# Nanobody variants against a YgjP-like metallopeptidase domain

Target, a YgjP-like metallopeptidase domain-containing protein from Alphaproteobacteria: MALLKVTARDRLASASQKHAETLGRPFHKITLRDTRSRWGSCTSQGNLMYSWRLILAPPEVLDYVAAHEVAHLAHMDHSQRFWTAVGGLCPGYQTPRAWLRRNGATLHRYQF

Starting nanobody (VHH): EVQLVESGGGLVQPGGSLRLSCAASGFTSFWPNMSWVRQAPGKGLEWVATINVILGETDYVDSVKGRFTISRDNAKKSLYLQMNSLRAEDTAVYYCAKLSVNTKEILYRGQGTLVTVSS

Here is the predicted structure of the unmutated complex.
Amino acid sequence: MALLKVTARDRLASASQKHAETLGRPFHKITLRDTRSRWGSCTSQGNLMYSWRLILAPPEVLDYVAAHEVAHLAHMDHSQRFWTAVGGLCPGYQTPRAWLRRNGATLHRYQF
Amino acid sequence: EVQLVESGGGLVQPGGSLRLSCAASGFTSFWPNMSWVRQAPGKGLEWVATINVILGETDYVDSVKGRFTISRDNAKKSLYLQMNSLRAEDTAVYYCAKLSVNTKEILYRGQGTLVTVSS
């Protein structure tokens, strides 16, 4: 349990920092939660939140979710500009996005 | 190993123009965010301009807005700074650089190219 949560924090922090450097926008902090409503979020103040359960997904899915939330540092909506930024951070993002749509529910079955 | 090589500096009269170039060599392409910084004689480093190809943005220090244009050619792995209406205060060594988003520290730069604006 504790190892998975430490690993999730390390992987999400690393991915977030990499994507933020590439995007050219800083973030303020990262919070990990066990939420069922979403895999991540980004506030207008640059606070990133992620589900711990992303550690159970393929690494490219975790990386995509990080890129998605980091792109919100520049574009708070899901406009064309937002998806252009996601594509710049995470080329081929459609594949991990589709995986998450198809398989995401199974990640909620694991007890932390 | 990434190497950045600046060129195009020289002596120019006030009101003149120069175009600086920066070529990248080594295994890595240009980062999506690249900058020009400069250091006037006896002074610290000053950020001049940044280009962000992911966001499609350019930004400039106020003192050069309207006179300088940053651009890049990704196929040639080259960064440019077009400098028009040059003034004596633009005299500096100019560096092509990658800056950290969070700390603004220079992560990579070349050797610099000297621009001297003098009558």

The site centred on the end of a target helix (Glu21, Thr22, Leu23) and the loop leaving it (Gly24, Arg25, Pro26), with the helical residues Ala74, Ala85 and Gly88 alongside. The binder's CDR1 met the helix end, CDR2 reached from there to the neighbouring helical surface, and CDR3 covered Glu21 and the loop. Numbering is sequential along each chain and follows no antibody scheme.

All structures and outcomes here were computed, and none was measured at the bench. Each step was made on the best design so far, the incumbent, and compared with it.

## CDR2 and CDR3 around the helix end

The first step was Leu55Gln, at a CDR2 leucine that lay against target Leu23, Arg25 and Ala74. With this edit, the binder was predicted to hold the target far more loosely. The variant could not be placed with confidence, but a polar amide was probably a poor substitute for leucine on this largely nonpolar patch.

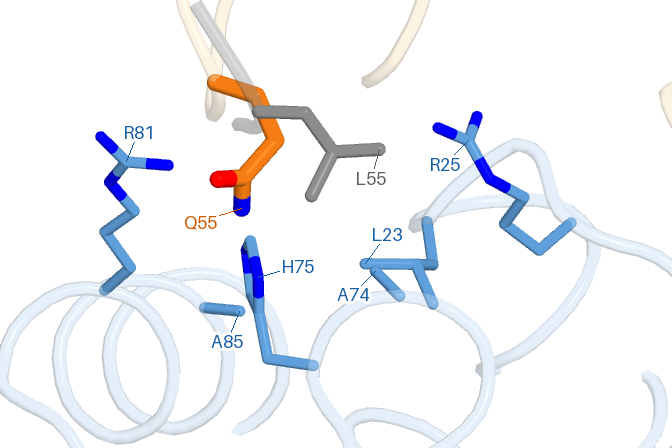
Leu55Gln laid onto the earlier design's pose, with the old side chain gray, the new one orange, and target residues including Leu23, Arg25 and Ala74 blue. Here and below, any dashes link polar atoms that lie close in one sampled model; the text follows the consensus of the predictions, so the two can differ.

Val101Met changed a CDR3 valine that touched target Glu21, Gly24, Arg25 and Pro26 and hydrogen-bonded to Glu21 through its own backbone. Introduced into the incumbent, it produced a predicted loss in binding. No reliable pose emerged. A longer side chain may have been hard to fit where the binder's backbone came so close to the target.

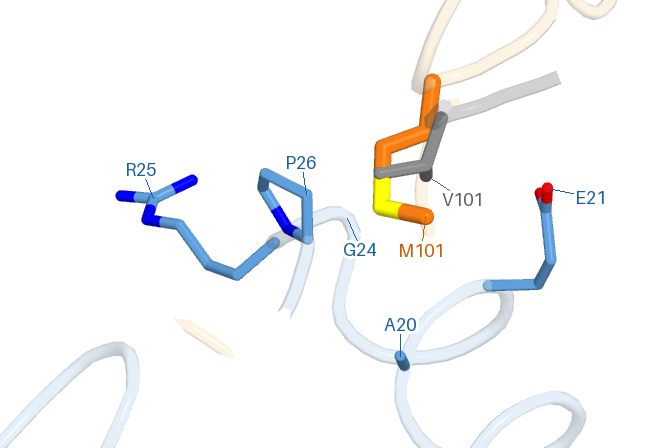
Val101Met beside target Glu21, Gly24, Arg25 and Pro26.

Leu55Ile exchanged the leucine on target Leu23, Arg25 and Ala74 for its isomer. The variant was expected to bind much less tightly than the incumbent, and its placement was uncertain. Isoleucine matches leucine in size and greasiness but branches nearer the backbone, which suggested that shape mattered here.

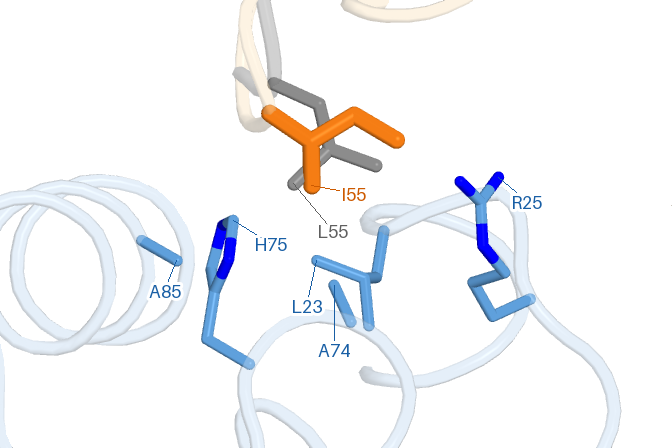
Leu55Ile near target Leu23, Arg25 and Ala74.

Leu55Phe offered the same target patch an aromatic ring. In this binder, the edit reduced predicted binding, though less severely than glutamine or isoleucine. There was no dependable structure to inspect. Phenylalanine branches at the same carbon as leucine and may have imitated it in part while being too bulky.

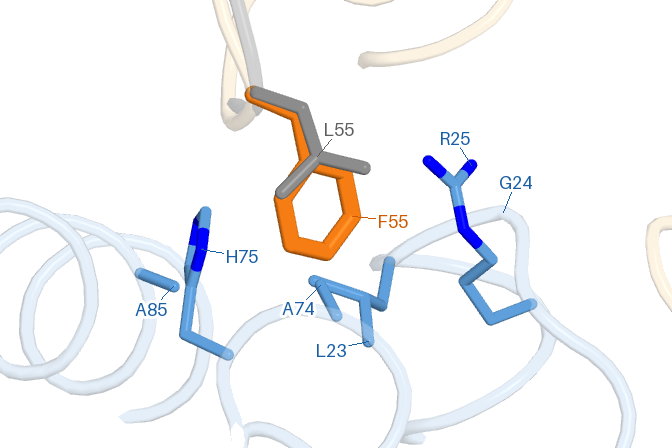
Leu55Phe overlaid on the earlier pose, with target Leu23, Arg25, Ala74 and His75.

Asn52Gly + Ile54Trp altered two CDR2 residues: Asn52 had hydrogen-bonded to the backbone of target Leu23, and Ile54 had rested on target Thr22, Ala85 and Gly88. With this pair, modelled binding was far looser, and no trustworthy pose was found. The missing hydrogen bond, a more flexible loop or the large indole could each have been responsible.

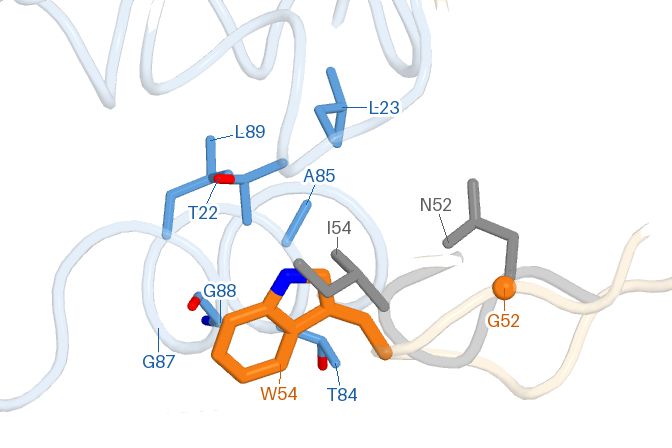
Asn52Gly + Ile54Trp overlaid on the earlier pose, with target Thr22, Leu23, Ala85 and Gly88.

Ser100Asn + Lys104Arg changed a CDR3 serine that grazed target Glu21 and a lysine with no lasting target contact. Introduced together, the edits produced a loss in computed binding and left the binder's position unresolved. The sparse original contacts did not explain this result. The starting design remained the incumbent.

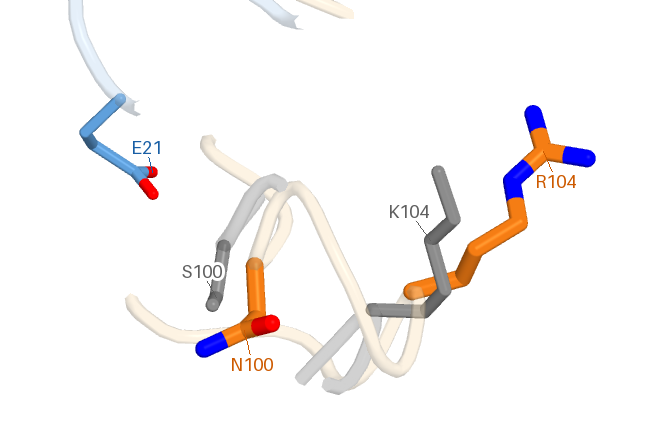
Ser100Asn + Lys104Arg with target Glu21.

## Binder position 52 and the target backbone

Phe30Gly + Asn52Arg removed a CDR1 ring that had no steady target partner and replaced the asparagine bonded to the backbone of target Leu23. The variant was expected to bind more tightly than the incumbent and took its place.

Arg52 hydrogen-bonded to the backbone of target Gly24 and lay against Arg25, despite their like charges. Binder Ile54 gained target Leu23 and Leu89, binder Leu55 traded target Leu23 and Arg25 for Arg81, and binder Pro32 left target Thr22. Arginine's reach may have reseated CDR2, although this step could not separate the two edits.

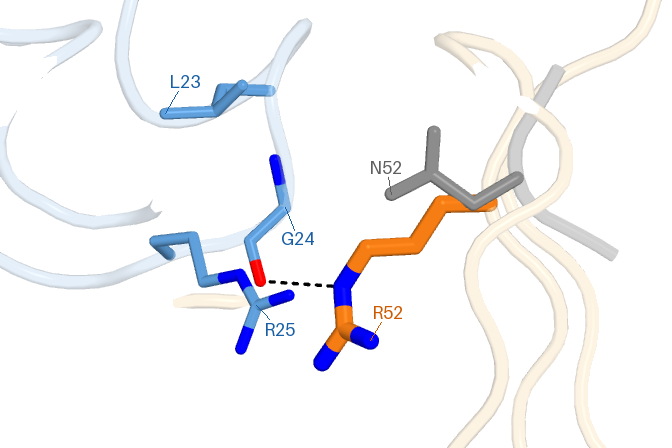
Asn52Arg beside target Leu23, Gly24 and Arg25.

Arg52Ser shortened the side chain that now met target Gly24 and Arg25, leaving binder Gly30 in place. In this binder, it reduced predicted binding. Ser52 bonded to the backbone of target Leu23, as asparagine had, and CDR2 packing partly returned to the starting pattern. Binder Asn33 lost its hydrogen bond to target Thr22. The comparison suggested that arginine itself contributed, and it was kept.

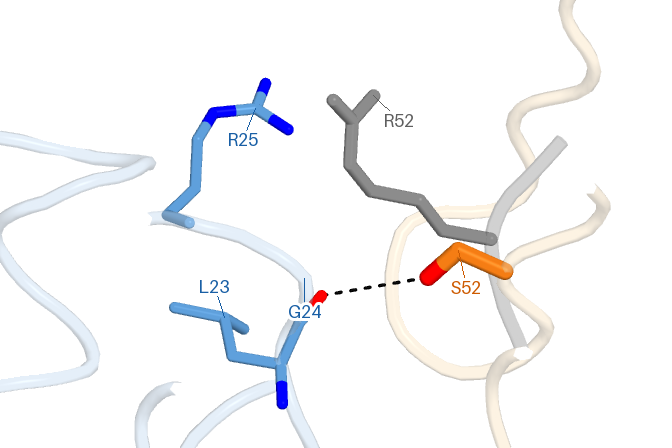
Arg52Ser with target Leu23, Gly24 and Arg25.

## The target loop around Pro26

Val101Lys put a long, charged side chain where valine had nestled among target Glu21, Gly24, Arg25 and Pro26. With this edit, the binder was predicted to bind far more loosely and had no well-defined pose. Although Glu21 offered an opposite charge, the spot probably suited a compact nonpolar group, in keeping with the methionine result.

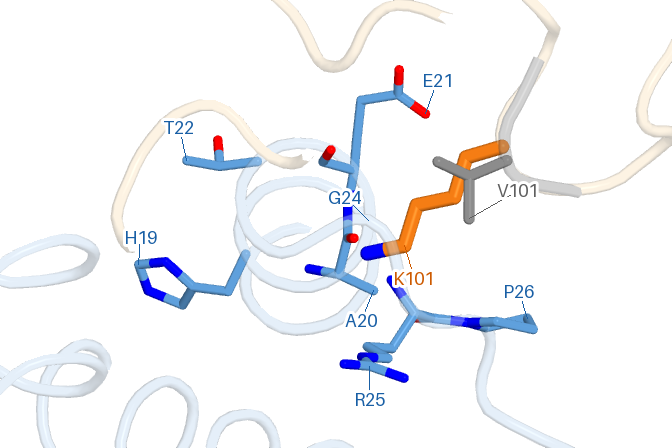
Val101Lys overlaid on the earlier pose, with target Glu21, Gly24, Arg25 and Pro26.

Glu57Tyr + Val101Tyr replaced that same valine along with a CDR2 glutamate, which in the incumbent formed salt bridges with target Arg25 and Arg81 and a hydrogen bond with His75. The pair produced a large loss in predicted binding, and the complex could not be modelled reliably. Lost charge pairing and crowding at position 101 were both plausible causes.

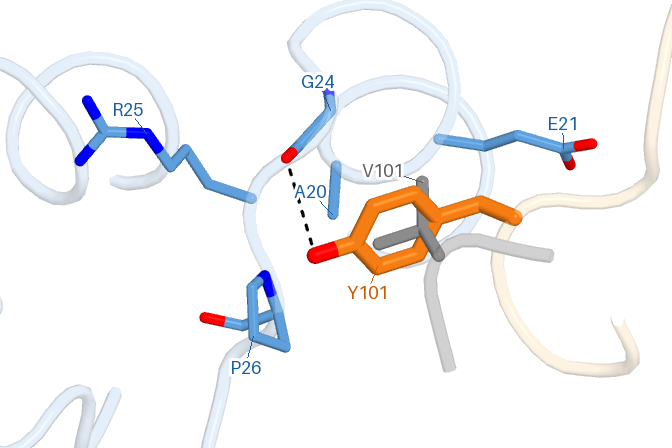
Val101Tyr near target Glu21, Gly24, Arg25 and Pro26.

Asn102Phe changed a CDR3 residue that only brushed target Pro26. The variant was expected to bind more tightly than the incumbent and was carried forward. Phe102 spread across target Gln17, Ala20, Pro26 and Phe27. The ring probably buried nonpolar surface between helix and loop that the small, polar asparagine had left uncovered.

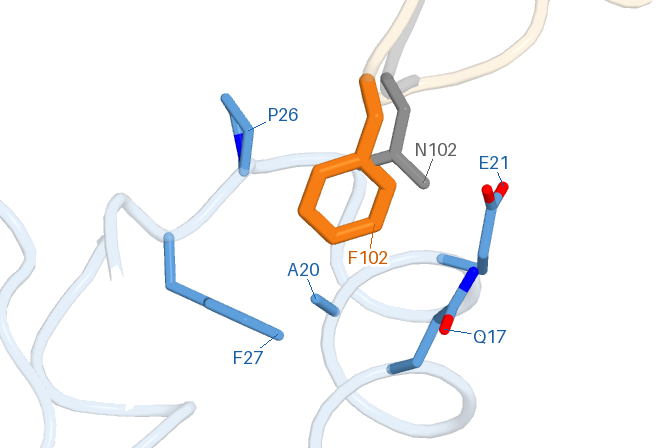
Asn102Phe with target Gln17, Ala20, Pro26 and Phe27.

## The CDR2 tip and the CDR3 flank

Val53Thr added a hydroxyl at a CDR2 position in marginal contact with target Thr22. In this binder, it did not appreciably alter predicted binding, and valine stayed. Thr53 had no persistent target contact, while binder Ile54 picked up target Thr22 and binder Leu55 lost target Arg81. A similarly shaped residue was apparently tolerated at this edge.

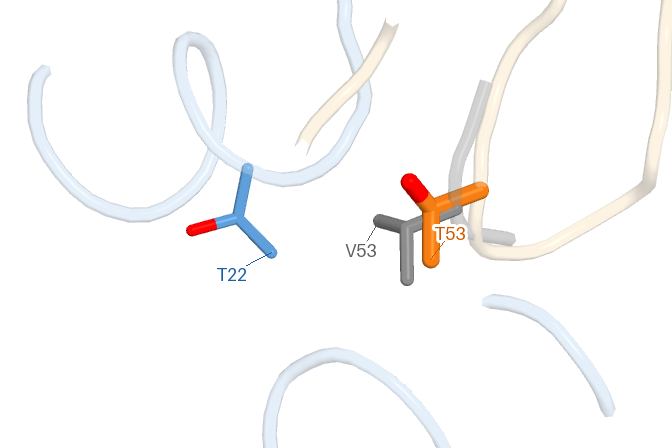
Val53Thr beside target Thr22.

Ile54Tyr replaced the isoleucine seated on target Leu23, Ala85, Gly88 and Leu89. With tyrosine there, computed binding was far looser and the pose was uncertain. Alanine and glycine can leave a shallow hollow on a helix face, and this one probably took a compact aliphatic group more readily than a long ring with a polar tip.

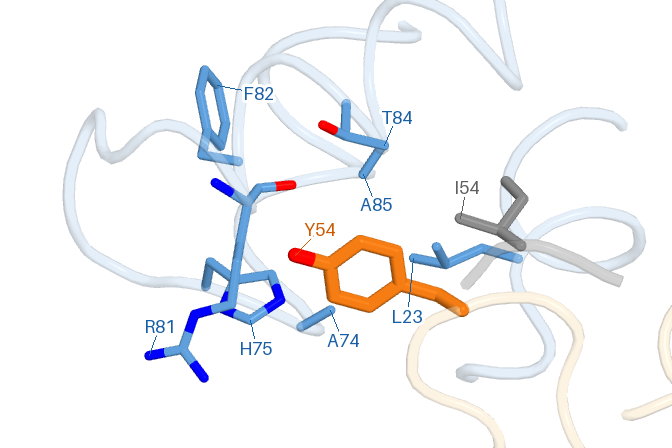
Ile54Tyr with target Leu23, His75, Arg81 and Ala85.

Glu105Arg reversed the charge of a CDR3 residue that made no regular contact with the target. The variant was expected to bind about as well as the incumbent and was not adopted. Arg105 found no steady partner either. The salt bridge from binder Lys98 to target Glu21 disappeared, hinting that it was not essential in this design.

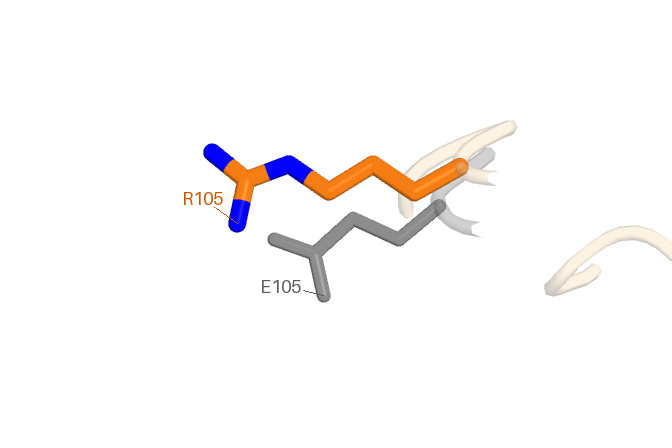
Glu105Arg, with no target residue close enough to be drawn.

Ile54His brought a smaller ring to the position facing target Leu23, Ala85, Gly88 and Leu89. In this binder, it sharply reduced predicted binding, and no convincing arrangement emerged. Together with tyrosine, it suggested that flat, partly polar side chains were a poor match for this nonpolar surface.

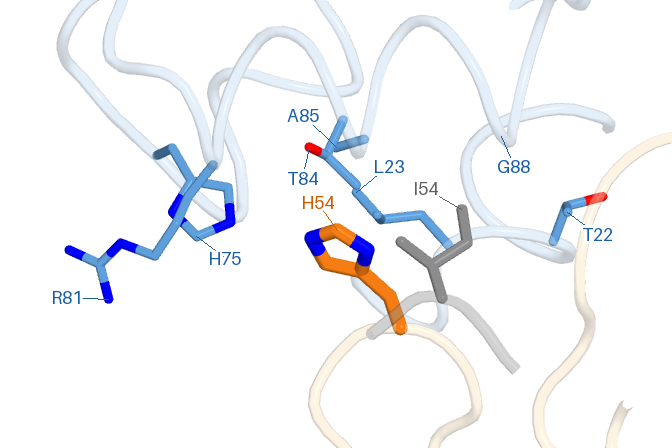
Ile54His near target Thr22, Leu23, Ala85 and Gly88.

## CDR1 and CDR2 around target Gly24

Asn33Leu removed a CDR1 amide that hydrogen-bonded to the backbone of target Glu21 and Thr22. With this edit, the binder was predicted to bind more tightly, and it became the incumbent.

Leu33 settled against target Gly24. Binder Pro32 regained target Thr22, and binder Leu55 moved from target Arg81 and Thr84 back to Leu23 and Arg25. Interface hydrogen bonds must repay the cost of shedding water, so nonpolar cover over the glycine, with the repacking nearby, may have been worth more.

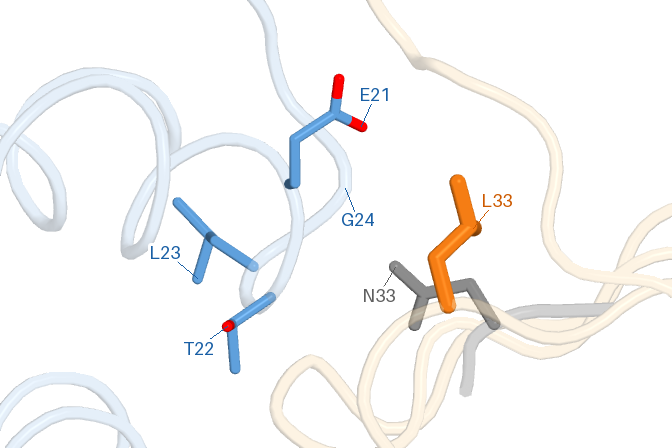
Asn33Leu with target Glu21, Thr22, Leu23 and Gly24.

Arg52Ser was then tried with binder Leu33 and Phe102 present, when the arginine both touched target Gly24 and bonded to its backbone. Introduced into this incumbent, it produced a loss in modelled binding. Ser52 scarcely reached target Leu23, binder Ile54 lost that same residue, and binder Val101 lost target Arg25. Serine again seemed too short to do arginine's job.

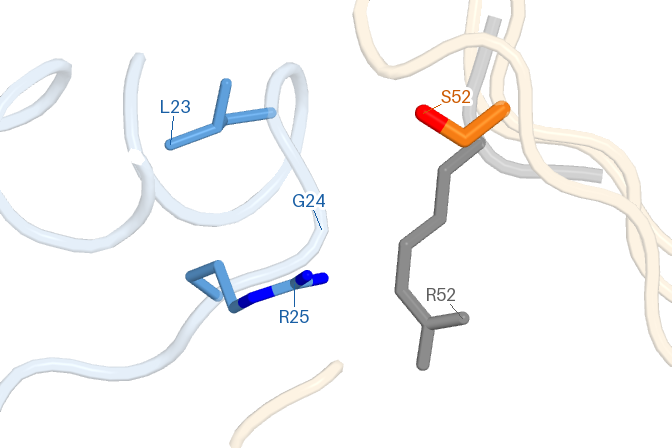
Arg52Ser beside target Leu23, Gly24 and Arg25.

Ser29Gly + Leu55Gly stripped the side chains from a CDR1 serine in glancing contact with target Thr22 and from the leucine on target Leu23, Arg25 and Ala74. The variant was expected to bind much less tightly than the incumbent and could not be positioned reliably. Lost leucine packing would fit the other results at position 55, though a contribution from Ser29Gly could not be excluded.

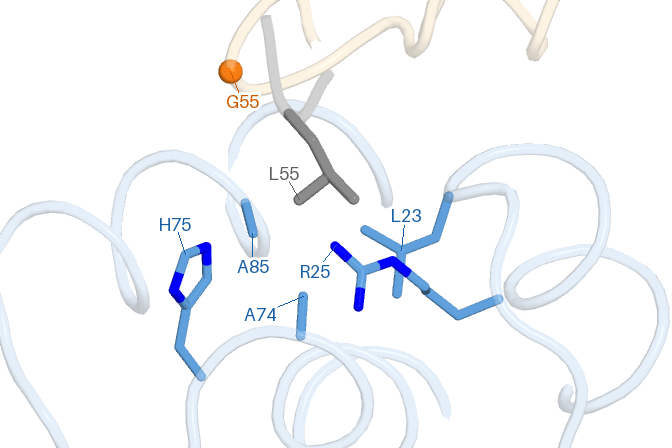
Leu55Gly with target Leu23, Arg25 and Ala74.

## The whole interface

The best design carried Phe30Gly + Asn33Leu + Asn52Arg + Asn102Phe. It was predicted to bind far better than the start, with moderate confidence in the modelled interface.

Its sequence: EVQLVESGGGLVQPGGSLRLSCAASGFTSGWPLMSWVRQAPGKGLEWVATIRVILGETDYVDSVKGRFTISRDNAKKSLYLQMNSLRAEDTAVYYCAKLSVFTKEILYRGQGTLVTVSS

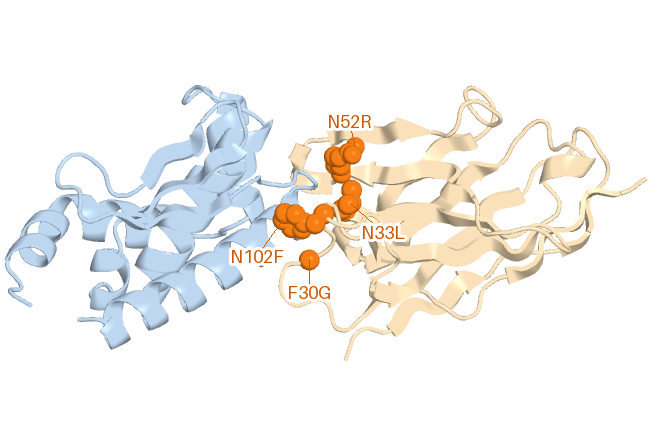
The final complex, with the target pale blue, the binder pale orange and the side chains that differ from the start as orange spheres.

The predictions favored closely fitted nonpolar side chains around the target's helix end and loop. In CDR2, that meant isoleucine at 54 for target Leu23, Ala85, Gly88 and Leu89, and leucine at 55 for target Leu23, Arg25 and Ala74. In CDR3, it meant a compact valine at 101 against the loop and phenylalanine at 102 over target Gln17, Ala20, Glu21, Pro26 and Phe27. In CDR1, leucine at 33 covered target Gly24, while Pro32 met target Thr22.

Among the polar contacts, the predictions preferred arginine to serine at binder position 52, where it reached the backbone of target Gly24. Binder Glu57 paired with target Arg25, and binder Lys98, Ser100 and the Val101 backbone engaged target Glu21, though no edit isolated the worth of those bonds.

The substitutions to avoid in the binder, on these predictions, were rings at 54, long or charged side chains at 101, serine at 52, and every tested replacement for Leu55, even one as similar as isoleucine.